The binder covers a largely helical surface of the [ribosomal protein bS18]-alanine N-acetyltransferase from Actinomycetota, where tryptophans lie among glutamates, serines and a loop histidine. All structures and outcomes here are computed, and none was measured in an experiment.

Target sequence: MNLRPMRWWDIEALMPMERELFGATAWTPEMFWSELSHPETRWYVVAENPETKDVLGYAGLLAPGSEADVQTIAVSSRAQGQGIGRVLLDALIDQARERAATSLLLEVRADNEPAIKLYSGRGFERIAIRRRYYQPGDIDAWVMRLRPLS

The starting design, a 72-residue minibinder: MRTQREFLKKLFKRIKRLLKEAGKDDEEFMKELEELEKEFKSASPEEFEEIFKKAARLIEEIFKKFGLRLSR

Computed backbone of the complex, before any changes:
């Protein structure tokens, strides 16, 4: 597995995975392009198979100052359970440190047990619940925070 | 570079579609788009990253002004 910067020409090829993983909350190509147009505060990375160049996952960070946010982490359904989510999360944490952030926040569906376990295992703590945040279904969001960054 | 050029062409087509579908005759956005297309036509591959950023930010401005949402 190889990590590399996300390029704006990757985005259309990522959309099937985005729609599969996120359904009604999937980003559009325009949202990804918007993110990539602001490299001073955003950092997006792709995990790929070094031989086939198949995309295994991707992640994005917003780091405008001392508080950073995980914008997205996605792992291909065929590649889940192989530690790729952990590698992507660690890359975002490392980049947030490089950009002088002191904390890293995220929002996660309360019913996303695998993601919650990943974040808790890395030291994120739940600091708030946003009730009925995700639609459809009125699913709560957990706000989780890693602080201090190492 | 030919791949990046083709993706930029697709991005410009999408901006034109957004303006048309919004049903707005916004001369300021159309002028911005025309100027950016002119810049793109004369651009070398080294300039494509900057052209991409300008085009993506133009999309942001269109969404903001017209209240457009990215629907599913």
């Amino acid at each position: 597995m190889n990590l590399r910067p996300m390029r704006w020409w990757d985005i259309e090829a990522l959309m099937p995975m985005e729609r599969e993983l996120f359904g009604a909350t999937a980003w559009t190509p325009e949202m990804f392009w918007s993110e990539l147009s602001h490299p001073e505060t955003r950092w997006y990375v792709v995990a790929e198979n070094p031989e086939t160049k198949d995309v295994l996952g991707y992640a994005g960070l917003l780091a405008p100052g001392s508080e950073a946010d995980v914008q997205t982490i996605a792992v291909s359904s065929r590649a889940q359970g192989q530690g790729i989510g952990r590698v992507l999360l660690d890359a975002l944490i490392d980049q947030a440190r490089e950009r002088a952030a002191t904390s890293l926040l995220l929002e996660v569906r309360a019913d996303n047990e695998p993601a919650i376990k990943l974040y808790s295992g890395r030291g994120f703590e739940r600091i708030a619940i946003r009730r009925r945040y995700y639609q459809p279904g009125d699913i709560d969001a957990w706000v989780m925070r890693l602080r201090p960054l190492s | 570079m030919r791949t990046q050029r083709e993706f930029l062409k697709k991005l410009f087509k999408r901006i034109k579609r957004l303006l048309k579908e919004a049903g707005k005759d916004d001369e300021e956005f159309m002028k911005e788009l025309e100027e950016l297309e002119k810049e793109f036509k004369s651009a070398s591959p080294e300039e494509f990253e900057e052209i991409f950023k300008k085009a993506a930010r133009l999309i942001e401005e269109i969404f903001k002004k017209f209240g457009l949402r990215l629907s599913r």

This design has no reliably predicted placement on the target. Each round mutates the incumbent, the best design so far, and is compared with it.

## Round 1: positions 63 and 66

Would F63->Y + F66->M be a step backward for this binder? No, it is a predicted step forward, and the pair is carried into the new incumbent.

The binder now has a credible pose, with Y63 on its third helix resting against the target's E30, while M66 makes no consistent contact. Tyrosine's hydroxyl may suit that acidic neighbourhood, but neither mutation can be credited separately.

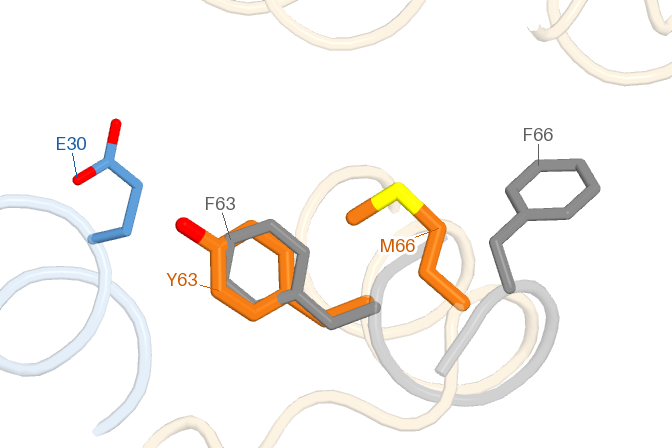
F63->Y + F66->M near the target's E30, with old side chains gray, new ones orange and target residues blue. Dashes in these pictures mark polar contacts in a single prediction; the text goes by what most predictions agree on, which may be fewer bonds.

## Round 2: position 52

How does F52->L rate as a change to binding? Very harmful, the prediction says, so F52 stays.

From the third helix, F52 nestles against the target's W8, W33, L36 and S37. With leucine, the binder cannot be placed reliably. Leucine is also hydrophobic, so this site probably needs the size or flat face of the ring.

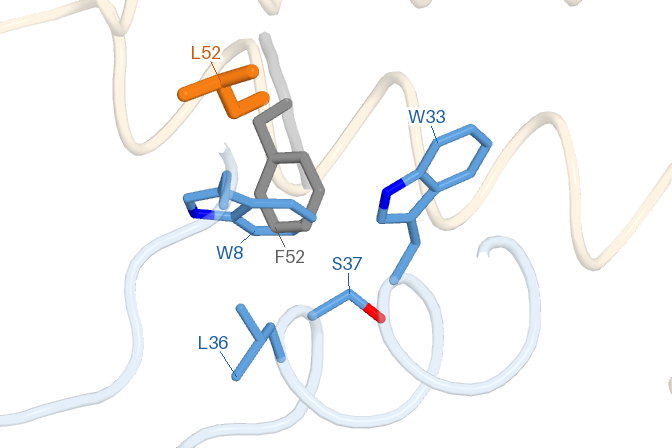
F52->L with the target's W8, W33, L36 and S37.

## Round 3: position 11

Would L11->M strengthen the binder's grip? Yes, the modelled grip is much stronger, and M11 joins the incumbent.

Both side chains reach from the first helix to the target's W33. The binder's I59 now meets that tryptophan too, while its A56 loses that packing. Methionine's flexible, unbranched chain may fit the ring better and let the helices settle around it.

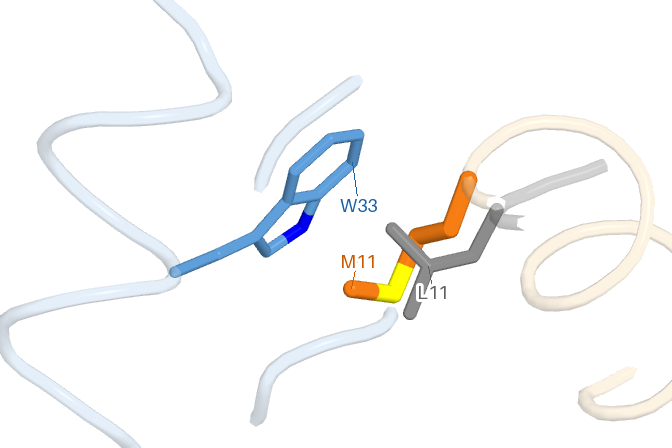
L11->M beside the target's W33.

## Round 4: position 11

Is M11->S likely to strengthen binding? No, it is predicted to weaken it greatly, and methionine is retained.

Serine still touches the target's W33. The binder's F7 gains contact with the target's I11 and W33, and its I15 with W33, but its K10 and R14 stop packing against E12 and W33 respectively. A small polar side chain probably covers the ring too poorly for this rearrangement to compensate.

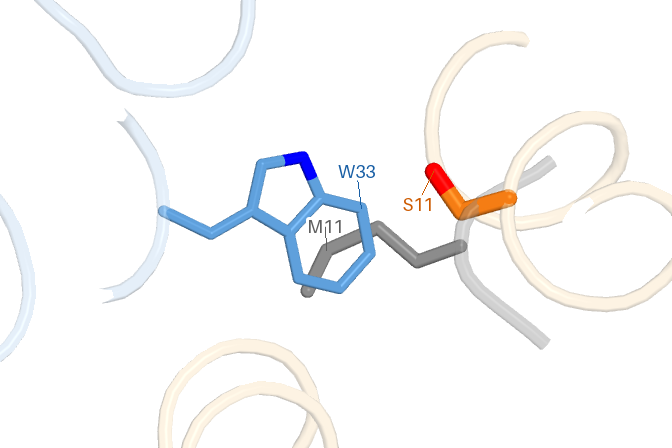
M11->S beside the target's W33.

## Round 5: position 70

Is L70->I favourable or unfavourable for binding? Unfavourable in the prediction, so leucine remains.

In the binder's terminal loop, either residue lies against the target's E30, M31 and S34, so the contacts do not explain the loss. Isoleucine branches nearer the backbone and may fit less comfortably.

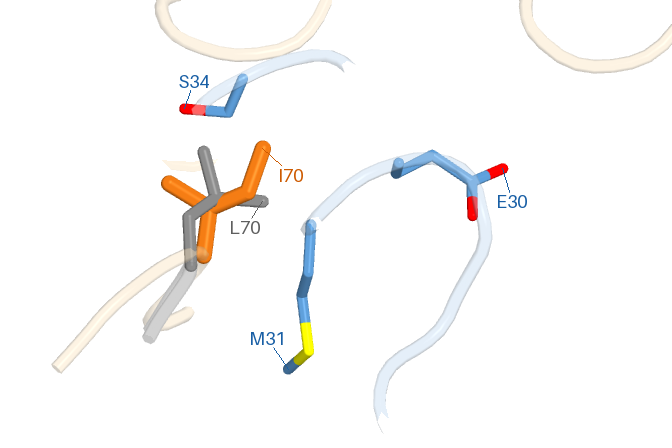
L70->I with the target's E30, M31 and S34.

## Round 6: position 56

Would A56->P disrupt binding? Yes, the computed disruption is severe, and the mutation is dropped.

The binder's A56 only grazes the target's W33 and S37, yet proline leaves no dependable pose. Proline lacks a backbone hydrogen-bond donor and probably distorts the third helix, which also carries F52.

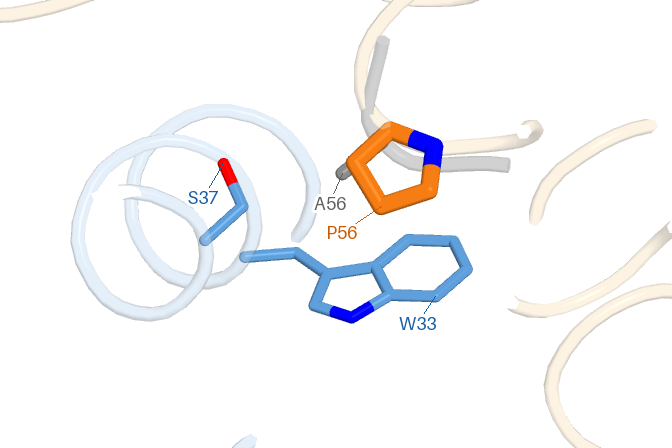
A56->P near the target's W33 and S37.

## Round 7: position 52

With M11 now present, would F52->L be a step backward? Yes, predicted binding worsens sharply, and the incumbent stands.

Replacing the ring that lies against the target's W8, W33, L36 and S37 again costs the binder its pose. The improvement at position 11 apparently cannot make up for it.

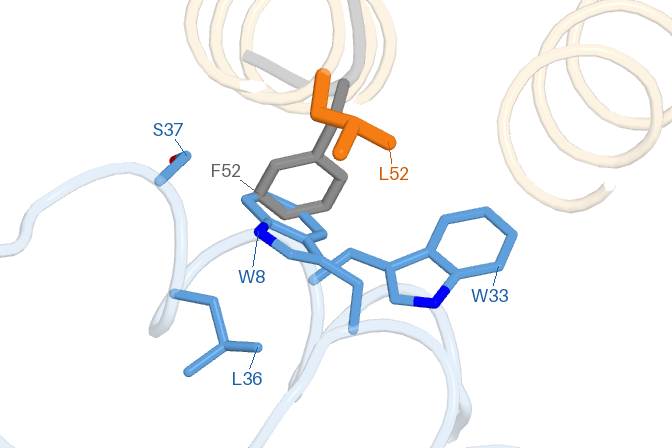
F52->L with the target's W8, W33, L36 and S37.

## Round 8: positions 4 and 52

How does Q4->E + F52->E rate? Most likely very harmful to modelled binding, so neither is kept.

Q4, on the first helix, rests against the target's W8 and W9, and the variant has no trustworthy pose. Putting a charge into F52's largely hydrophobic site is a plausible cause, given that even leucine fails there, but the part played by Q4->E is unknown.

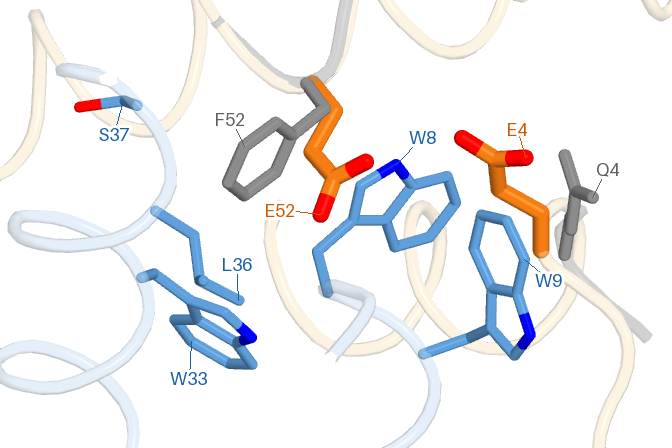
Q4->E + F52->E laid onto the earlier design's pose, with the target's W8, W9, W33, L36 and S37.

## Round 9: positions 10 and 52

Would K10->E + F52->E tighten the grip? No, the expected grip is far weaker, and both are discarded.

K10, on the first helix, forms a salt bridge with the target's E12, which a glutamate would tend to repel. The pose again becomes uncertain, but losing the F52 ring could suffice, so the salt bridge's worth remains unsettled.

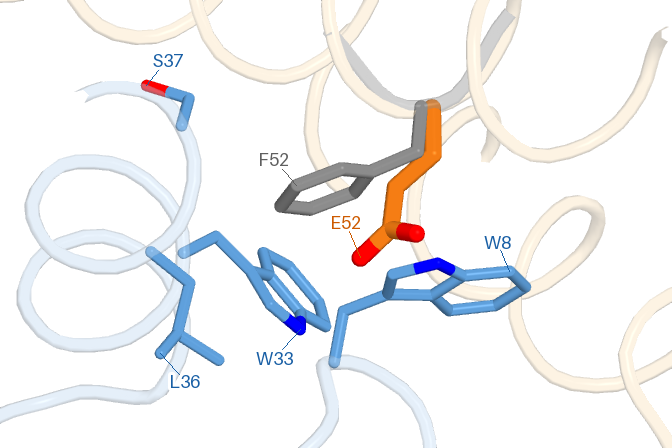
F52->E laid onto the earlier design's pose, with the target's W8, W33, L36 and S37.

## Round 10: position 57

Is R57->E likely to strengthen binding? No, the model predicts a large loss, and arginine stays.

From the third helix, R57 lies against the target's S37 and H38 and hydrogen-bonds to both, including the backbone of S37. Glutamate holds no lasting contact, presumably because it lacks arginine's reach and hydrogen-bond donors.

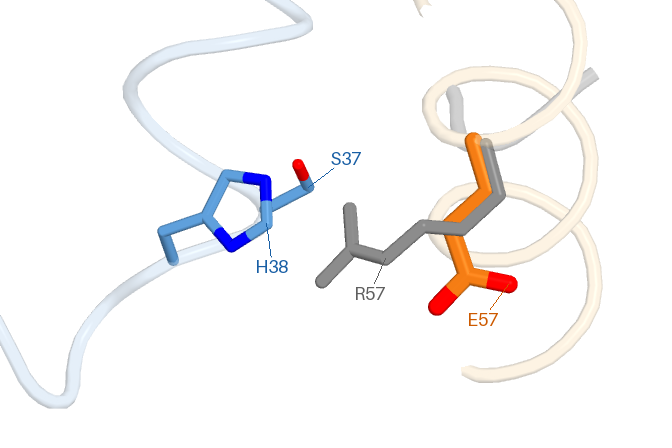
R57->E with the target's S37 and H38.

## Round 11: positions 14 and 57

Is R14->H + R57->M favourable or unfavourable? It is predicted to be strongly unfavourable, leaving the incumbent unchanged.

On the first helix, H14 keeps the arginine's packing against the target's P29 and W33, but the salt bridge to E30 becomes a hydrogen bond. M57, whose side chain cannot donate hydrogen bonds, loses hold of the target's S37 and H38. Either mutation, or both, could be responsible.

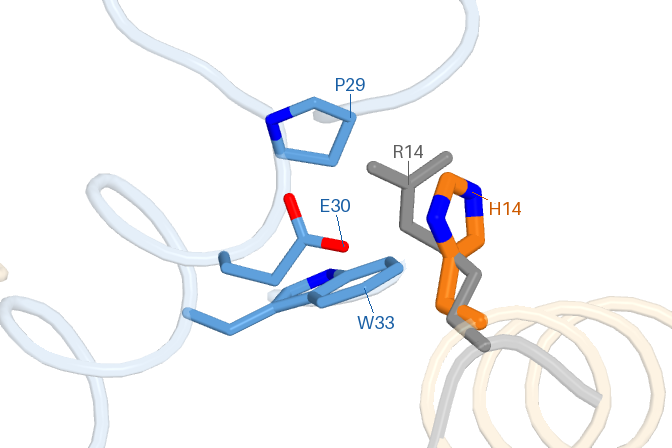
R14->H with the target's P29, E30 and W33.

## Round 12: positions 48 and 56

Would F48->L + A56->Q disrupt binding? Yes, badly, according to the prediction, and neither is adopted.

These third-helix residues only brush the target, F48 at W8 and A56 at W33 and S37, yet the variant has no convincing pose. Glutamine may crowd the interface, or F48 may support the binder's fold, but such light contacts cannot decide the matter.

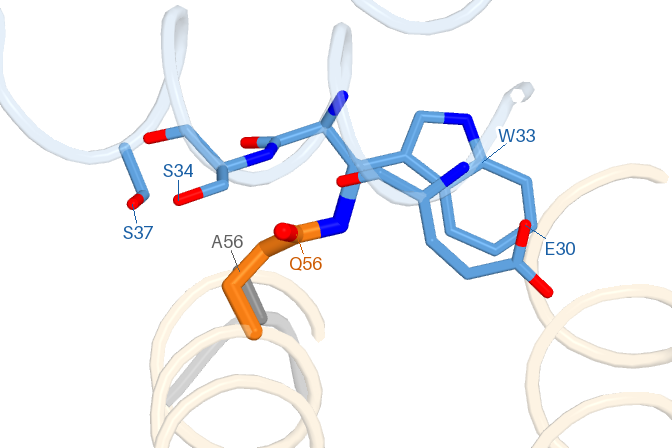
A56->Q with the target's E30, W33, S34 and S37.

## Round 13: position 60

Would E60->L set the binder back? Yes, computed binding falls a long way, so glutamate is kept.

E60, on the third helix, hydrogen-bonds to the target's S34 and H38, whereas leucine merely skims them. The binder's A56 gains packing against W33, and its L70 loses E30. This polar patch appears to need a hydrogen-bonding partner.

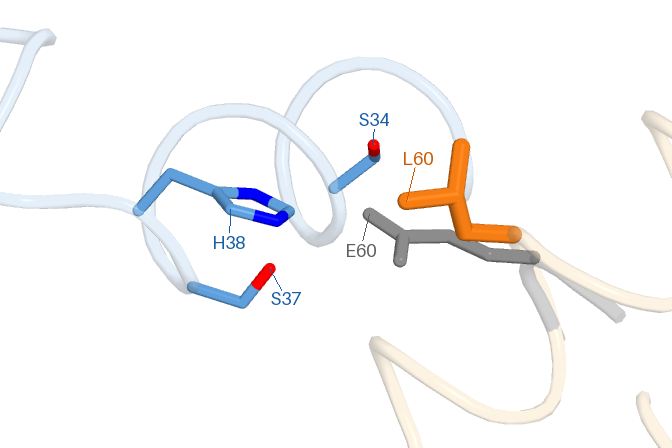
E60->L with the target's S34, S37 and H38.

## Round 14: position 7

How does F7->H rate for binding? Beneficial in the prediction, and H7 enters the incumbent.

Histidine preserves this first-helix position's packing against the target's W8 and W9 and adds a hydrogen bond to the W9 backbone. The binder's R2 also comes to rest against the target's E12. A ring that can both pack and hydrogen-bond probably suits this spot.

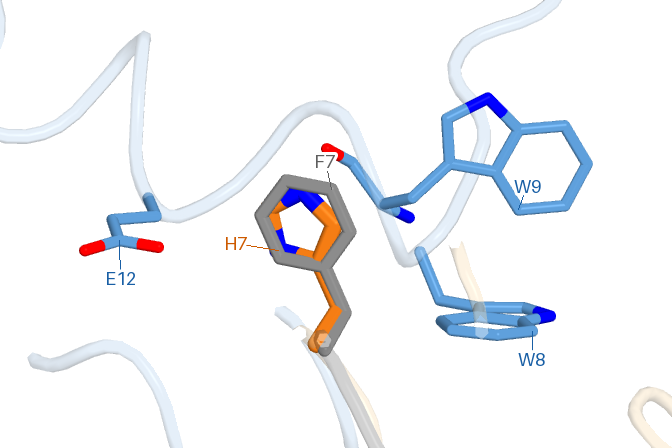
F7->H with the target's W8, W9 and E12.

## Round 15: position 61

Would E61->K strengthen the grip? No, predicted binding stays roughly where it was, and the incumbent keeps E61.

Although it adjoins E60 on the third helix, position 61 makes no persistent target contact with either side chain. That probably explains why reversing its charge matters so little.

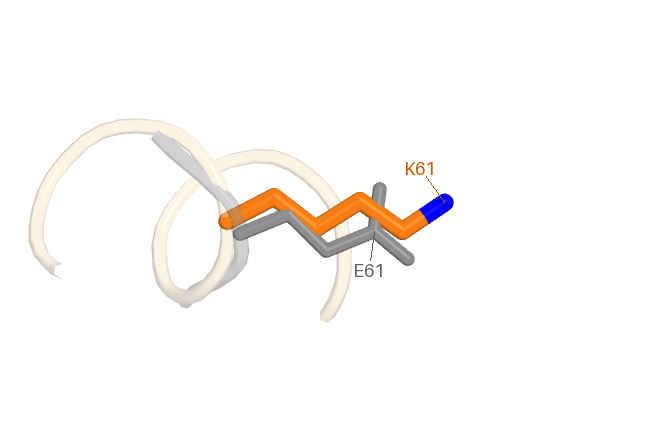
E61->K, with no target residue close enough to be drawn.

## Round 16: positions 7 and 63

Is H7->W + Y63->K likely to strengthen binding? No, it is expected to weaken it greatly, and both are set aside.

The binder's W7 touches the target's W8, W9 and E12 but lacks the backbone hydrogen bond. K63 lies against the target's E30, as tyrosine does, without forming a salt bridge. Elsewhere, the binder's R14 gains a salt bridge to E12 and its A56 meets W33, while its R2 and E60 lose packing against E12 and H38 respectively. The bulkier ring may shift the interface, though the two mutations cannot be judged apart.

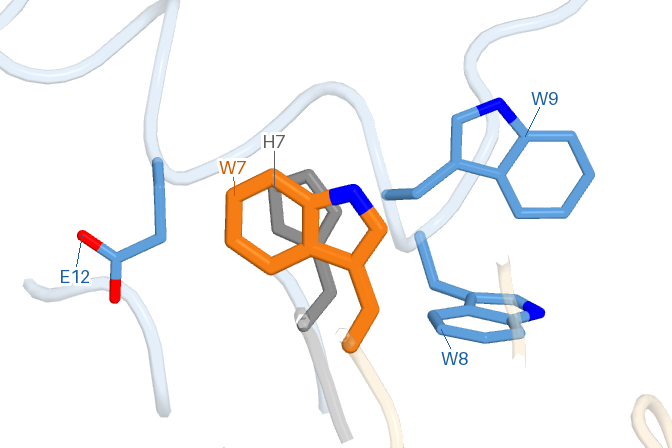
H7->W with the target's W8, W9 and E12.

## What this target wants

The best design is the incumbent from round 14, carrying F7->H + L11->M + F63->Y + F66->M. It has a confidently modelled interface and is predicted to bind far better than the start.

Its sequence: MRTQREHLKKMFKRIKRLLKEAGKDDEEFMKELEELEKEFKSASPEEFEEIFKKAARLIEEIYKKMGLRLSR

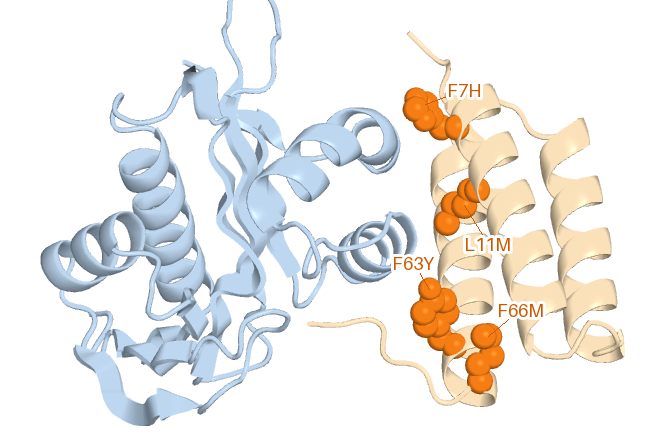
The final complex, with the target pale blue, the binder pale orange and side chains that differ from the start as orange spheres.

The predictions favor covering the target's tryptophans with well-fitted side chains: phenylalanine at binder position 52 between W8 and W33, methionine at 11 against W33, and histidine at 7 against W8 and W9, where it also bonds to the backbone. The target's S34, S37 and H38 call for hydrogen-bonding partners, supplied by the binder's R57 and E60.

Around the target's E30, the predictions favor leucine over isoleucine at binder position 70, and Y63 belongs to a beneficial pair. Salt bridges from the binder's R2 and K10 to E12, R14 to E30 and R72 to E18 complete the modelled interface, although none is tested alone.

The predictions argue against replacing the ring at binder position 52, shrinking 11 to serine, putting proline at 56, or stripping the hydrogen bonds from 57 or 60. Reversing the charge at 61, away from the target, offers no expected gain.